The target was the putative Se/S carrier protein-like domain-containing protein from Denitrobacterium detoxificans.

Target sequence: MRLFSGKTETALVVAFDSTASAFAFSDAAGPAGIEGRLVPTPRSLSAGCGMAWRGAPASRESVESLLAAEGIDDARIALLQLK

Starting nanobody, numbered sequentially along the chain: DVQLVESGGGLVQAGGSLRVSCAASGRTSSIYVMGWFRQAPGKEREFVAAIIWSSGTIYYADSVKGRFTISRDSAKNTVYLQMNSLKPEDTAVYYCAAFVLISKNPEEGRKFKDYWGQGTQVTVSS

Computed backbone of the complex, before any changes:
Amino acid sequence: MRLFSGKTETALVVAFDSTASAFAFSDAAGPAGIEGRLVPTPRSLSAGCGMAWRGAPASRESVESLLAAEGIDDARIALLQLK
Amino acid sequence: DVQLVESGGGLVQAGGSLRVSCAASGRTSSIYVMGWFRQAPGKEREFVAAIIWSSGTIYYADSVKGRFTISRDSAKNTVYLQMNSLKPEDTAVYYCAAFVLISKNPEEGRKFKDYWGQGTQVTVSS
């Protein structure tokens, strides 16, 4: 049982304008060894499609490289404090 | 173009189950993802579940994981959502969506077009 109400951690968040881009990135991230998951877009990122990808801050360079390799040009990356 | 037709919505008591389906027709050969989104009154549309058509990889929103199961019949271009242990907060219009690959230029990467069904109402009474 998790009782840590109010605890946050720094996360790498990728927001997308297009829902398909969110799925395309997440589907590519697994085989590329980049751990993360799709989440609702955090409210601090008033971004397009309402879906975002969340991973570890250390993955930033790998995430940037994968976005470029997959031709995903509608993404924004942020470091956020999330629960 | 792609047409999506949902069916199977209705009224159900909390704790109950319901199955909705969505059949795709038209130019379906380039469907990349099919899935379900929902919108409750006064709320933004939110992701529920999806299948990547080529790989079969499945994604669920955290709020439905363990209660909902998405599946497909590839021969019929149909996706299903089995909704178990329903709660009043699951009340919404459920929309089928298809995301179709439309890029013909590999140098520009992958481009997609969204298609949406008309929606089917799911109402969970307490």

All structures and outcomes here were predicted rather than measured, and real binding may differ.

The first candidate, Y59Q+K111A, was predicted to bind less tightly than the starting design, which remained the running best. In the binder's CDR2, Y59 had rested against target F23, S26 and L38 and hydrogen-bonded to the backbone of D27. Glutamine offered only a hydrogen bond to S26. CDR3 position 111 made no lasting contact in either form, so the missing aromatic ring was the likelier cause.

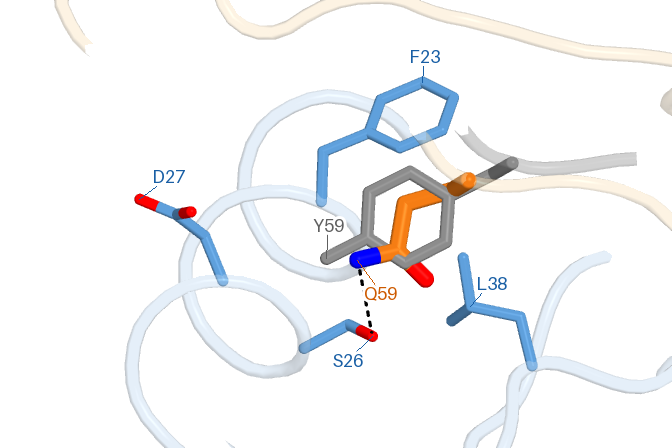
Y59Q beside target F23, S26, D27 and L38, with the old side chain gray, the new one orange and target residues blue. The close-ups each come from a single predicted structure, whose polar contacts are dashed; only those that persist from model to model count as bonds in the text.

With I58T+K104P, binding was expected to stay level with the running best. Neither position 58 in CDR2 nor position 104 in CDR3 engaged the target consistently, before or after. The pair was not kept.

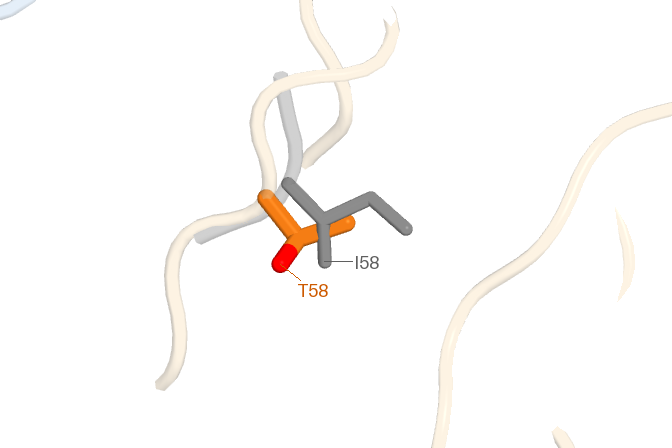
I58T, with no target residue near enough to draw.

I58T alone showed predicted binding on par with the running best and was also left behind. Exchanging a hydrophobic side chain for a smaller, polar one apparently mattered little where neither had a stable partner on the target.

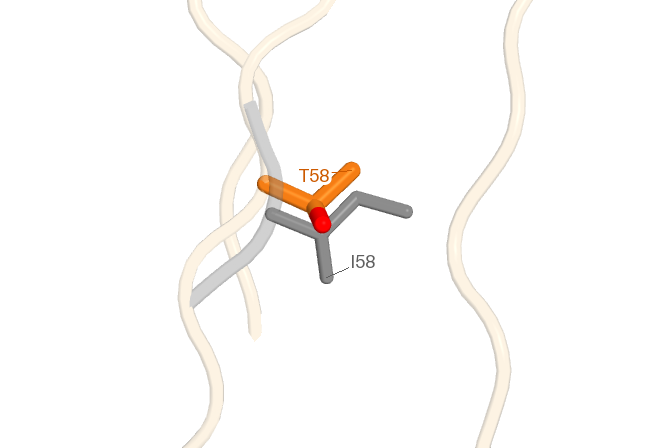
The I58T site, with no target residue in drawing range.

Judged against the running best, Y32A+E108Q conferred diminished predicted binding. Y32 in CDR1 had lain against target A24, while E108 in CDR3 only grazed target G71. The variant could not be placed reliably on the target, so its contacts were unknown. Removing the tyrosine ring was a plausible cause, though the replacements were not separated.

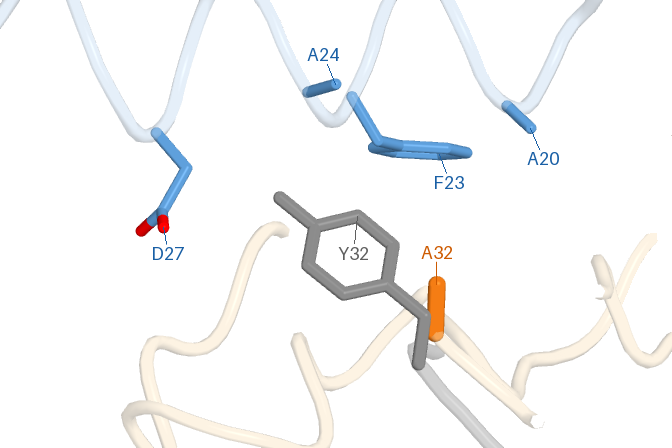
Y32A with target A20, F23, A24 and D27.

The Y32R variant was predicted to bind less tightly than the running best, and again no dependable binding arrangement emerged. This time position 32 had changed alone. A flexible, charged arginine was presumably a poor substitute for a flat ring over the small, nonpolar A24 on the target's helix.

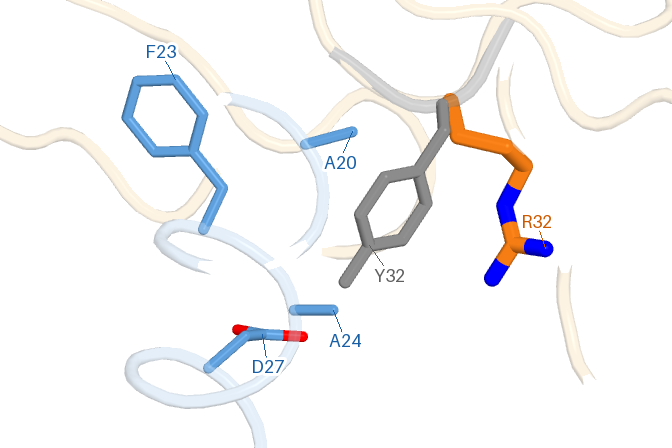
Y32R laid onto the earlier design's pose, near target A20, F23, A24 and D27.

With Y59F+P106K, binding was expected to increase relative to the running best, and both replacements were carried forward. Phenylalanine preserved the ring's contacts with target F23, S26 and L38, and leaned against D27 in place of the hydrogen bond. The tyrosine hydroxyl therefore seemed dispensable. CDR3 position 106 had no steady partner as either proline or lysine, and the contacts did not settle which replacement brought the gain.

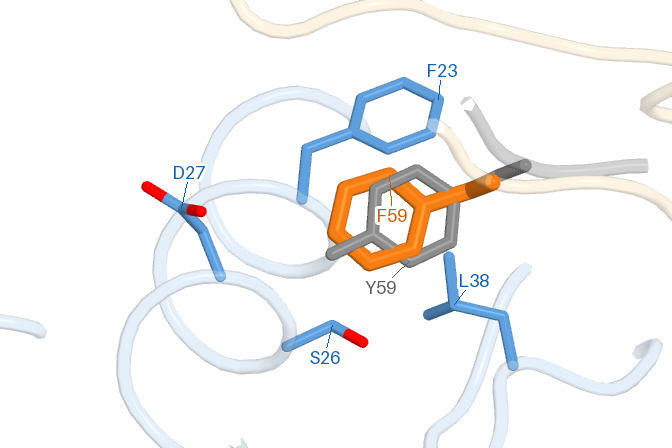
Y59F among target F23, S26, D27 and L38.

The V33L+F59L candidate showed weaker computed binding than the running best. In CDR1, L33 still met target F23, as valine had. L59 also touched F23 but no longer reached S26, D27 or L38, and the binder's F99 lost its own contact with F23. Leucine probably covered too little surface at 59, although the extra bulk at 33 may also have contributed.

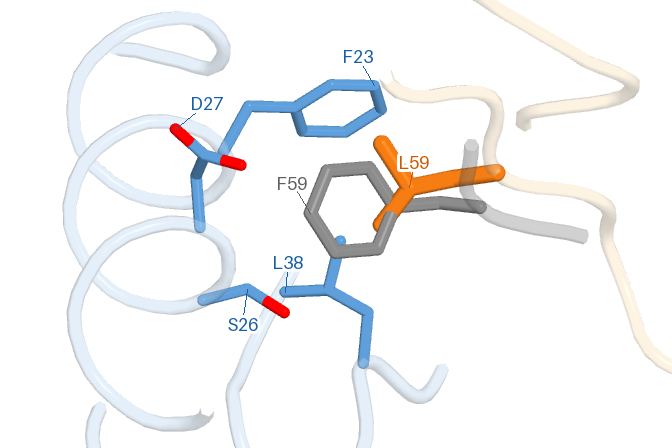
F59L with target F23, S26, D27 and L38.

Compared with the running best, V33I reduced predicted binding. Isoleucine maintained the contact with target F23, but binder F99 again came away from that ring. Both candidates with a larger residue at 33 shared this loss, which suggested crowding around F23.

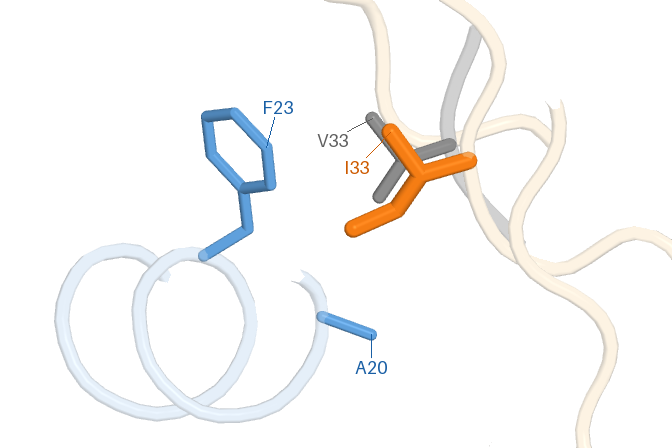
V33I next to target A20 and F23.

The F112L variant was predicted to bind far less tightly than the running best. This CDR3 position sat against target A20 both before and after, so the contacts did not explain so large a drop. The broad face of phenylalanine may have fitted the target's helix in a way that branched leucine could not.

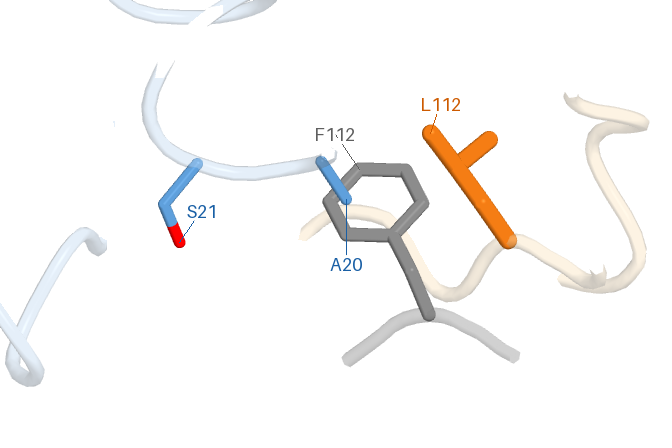
F112L near target A20 and S21.

With T57S+R110K, binding was expected to remain level with the running best, and the pair was not adopted. Serine retained the hydroxyl that linked CDR2 position 57 to target D27. Lysine retained the CDR3 salt bridge to target E70, and its backbone gained a hydrogen bond to that of G71, while binder F59 lost touch with target F23. Both replacements seemed to preserve the useful chemistry.

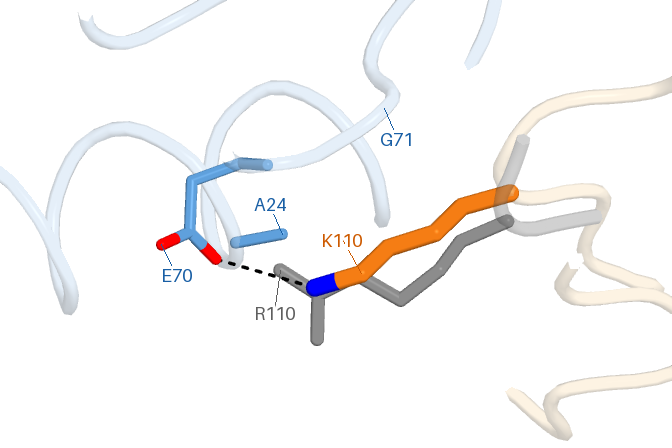
R110K with target A24, E70 and G71.

The S55R variant showed stronger predicted binding than the running best and took its place. Serine at this CDR2 position had scarcely reached target D27, whereas arginine lay against it and formed a salt bridge. The gain most likely came from a side chain long enough to engage the aspartate and carrying the opposite charge.

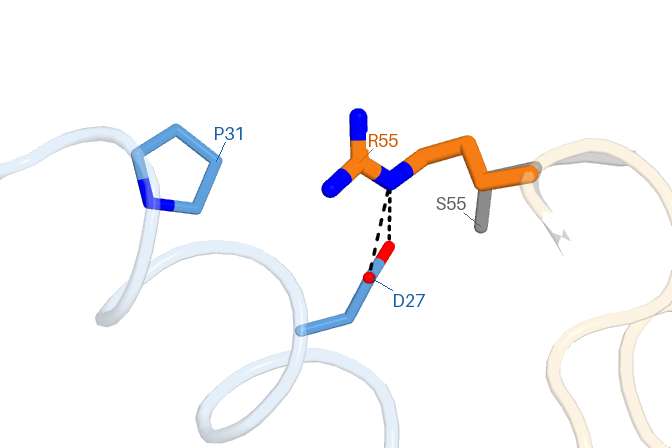
S55R beside target D27 and P31.

Judged against the running best, I102T conferred no appreciable change in predicted binding and was not retained. Neither isoleucine nor threonine at this CDR3 position held a persistent contact with the target.

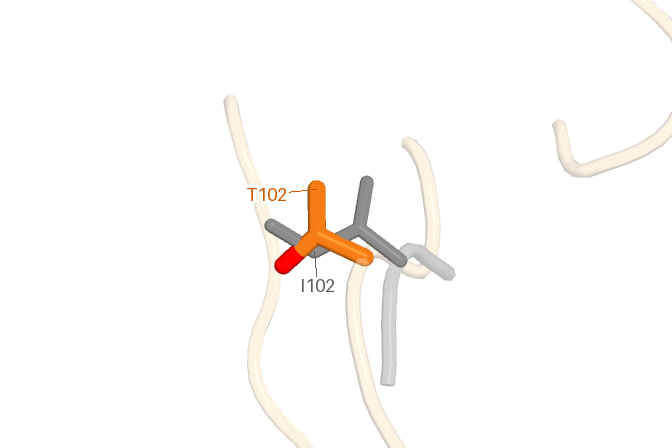
I102T, with no target residue close enough to show.

The E108S variant was predicted to bind about as well as the running best, which stayed unchanged. Glutamate had only brushed target D73, and serine made no stable contact. Removing a negative charge near an aspartate might have relieved repulsion, but the encounter was apparently too marginal to matter.

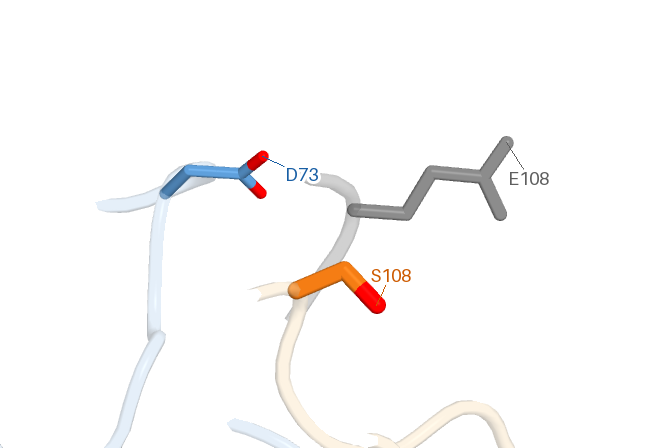
E108S with target D73.

With Y32K+G109P, binding was expected to fall sharply relative to the running best. Lysine gave up the tyrosine's contact with target A24 and found no steady substitute, while P109 in CDR3 settled against target D73. The result agreed with the earlier losses on replacing Y32, although a rigid proline in place of glycine could also have strained the loop.

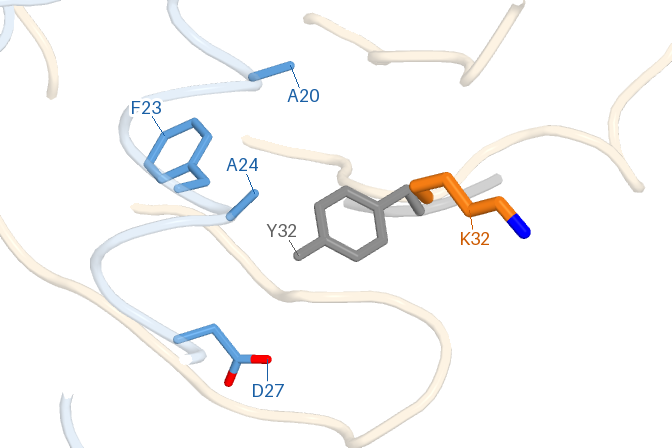
Y32K with target A20, F23, A24 and D27.

The R55L variant showed much weaker modelled binding than the running best. The salt bridge to target D27 disappeared, leucine only skimmed that residue, and the binder's framework F37 lost contact with target F23. Leucine could offer a carboxylate neither charge nor a hydrogen bond, which suggested that bulk alone did not serve position 55.

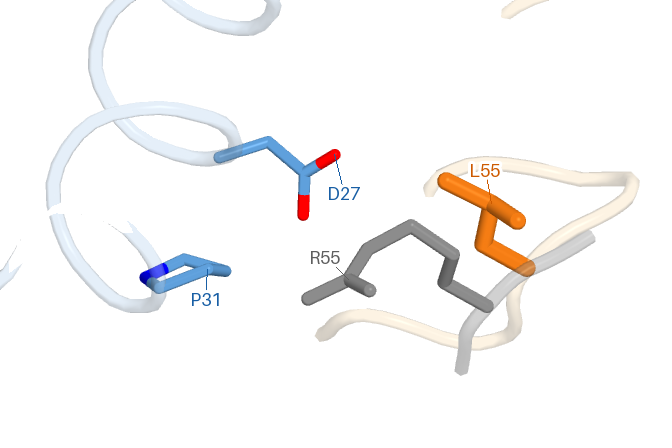
R55L near target D27 and P31.

Against the running best, K104G improved predicted binding and was carried forward. Position 104 itself had no sustained target contact before or after, but nearby binder K106 now pressed against target E70 and formed a salt bridge with it. Glycine may have let CDR3 bend into a shape that delivered the lysine. The much stiffer proline, tried at 104 earlier alongside I58T and before K106 was present, had brought no gain.

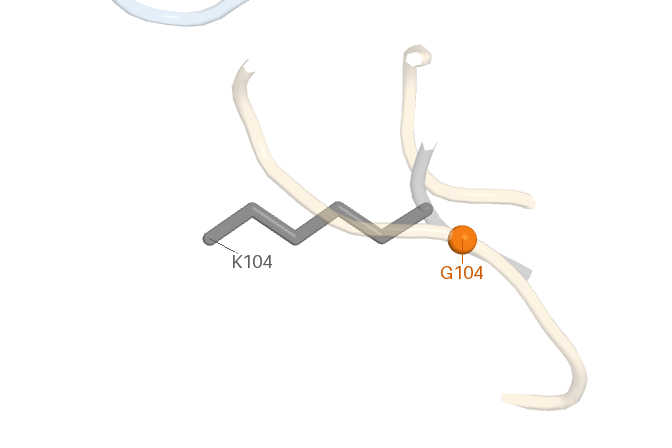
K104G, with no target residue near enough to appear.

The K106P variant, which restored the starting residue, was predicted to bind less tightly than the running best. Proline lost both the close contact and the salt bridge with target E70. Binder R110 drew against E70 and G71 and gained a backbone hydrogen bond to G71, without making up the difference. This supported a contribution from K106 itself, at least with G104 in place.

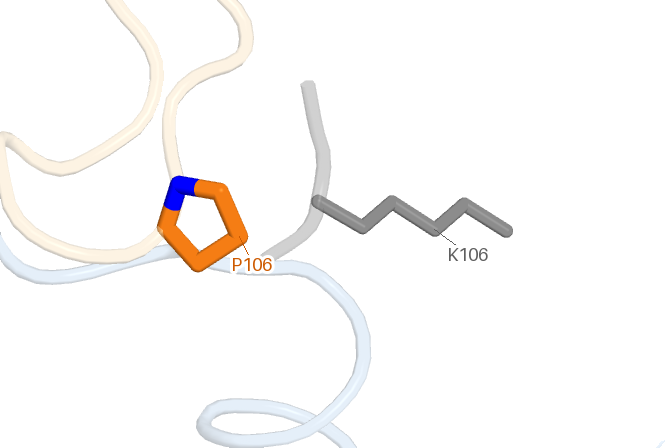
K106P with the old binder laid onto the new pose, and no target residue close enough to draw.

With V33A, binding was expected to stay level with the running best, and valine was retained. Alanine made only glancing contact with target F23. Binder F37 came away from F23 and binder F99 from target A20, while binder T57 gained close contact with target D27. Position 33 seemed to tolerate shrinking better than growing.

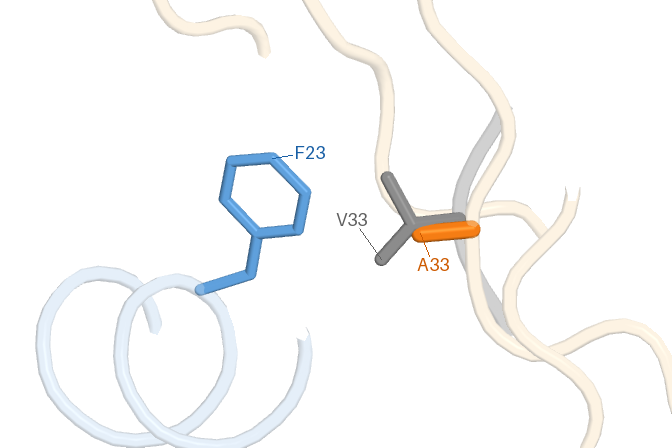
V33A beside target F23.

The R55H+S103G candidate showed stronger predicted binding than the running best and succeeded it. Histidine exchanged the salt bridge to target D27 for a hydrogen bond, and CDR3 position 103 remained without a stable contact. Binder Y32 also gained a hydrogen bond to D27, while binder T57 lost its own. Elsewhere, framework D62 met target R37, and binder K106 formed a backbone hydrogen bond with target G71. A more compact partner for D27, a more flexible CDR3, or both could have allowed this resettling, since neither replacement was tried alone.

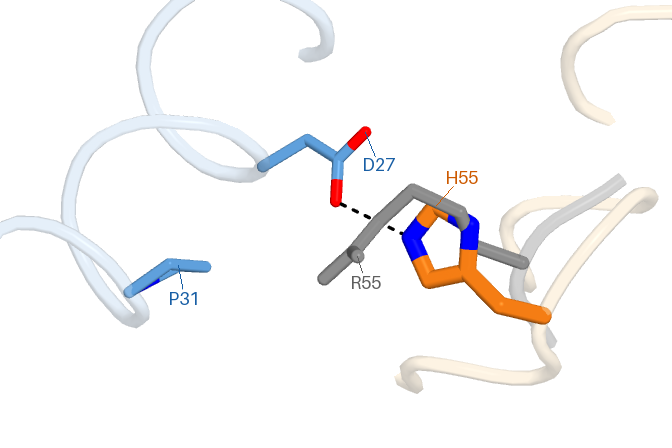
R55H with target D27 and P31.

That candidate was the best overall, differing from the start by S55H+Y59F+S103G+K104G+P106K. It was predicted to bind far more strongly than the starting design, and its interface was modelled with confidence.

Final sequence: DVQLVESGGGLVQAGGSLRVSCAASGRTSSIYVMGWFRQAPGKEREFVAAIIWSHGTIFYADSVKGRFTISRDSAKNTVYLQMNSLKPEDTAVYYCAAFVLIGGNKEEGRKFKDYWGQGTQVTVSS

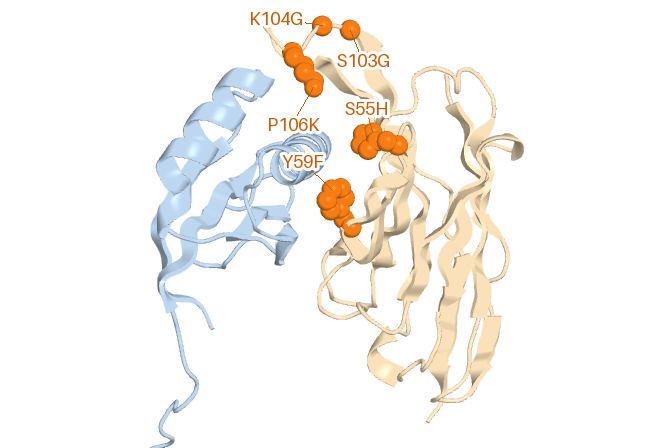
The whole final complex, with the target pale blue, the binder pale orange and the side chains that differ from the start as orange spheres.

Taken together, the predictions favored a largely aromatic binder surface over target T19, A20, F23, A24, L38 and M51. Binder F37, F47, A50 and F99 gathered around target F23, though none was varied. Among the positions tested, the preference was for tyrosine at 32 over target A24, an aromatic ring at 59 against target S26 and L38, and phenylalanine at 112 over target A20. Position 33 suited a small residue, valine or alanine.

Around that patch, the predictions favored polar partners for the target's charges. Target D27 was best served by arginine or histidine at binder position 55, the latter tested only with G103. Target E70 paired with lysine at 106 and either arginine or lysine at 110, with glycine at 104 apparently helping K106 into place. Binder D62, never varied, formed a salt bridge with target R37 in the final model.

The replacements to avoid, on these predictions, were those that removed a ring at binder position 32, 59 or 112, enlarged position 33, put leucine at 55, or returned proline to 106 once its lysine had reached target E70.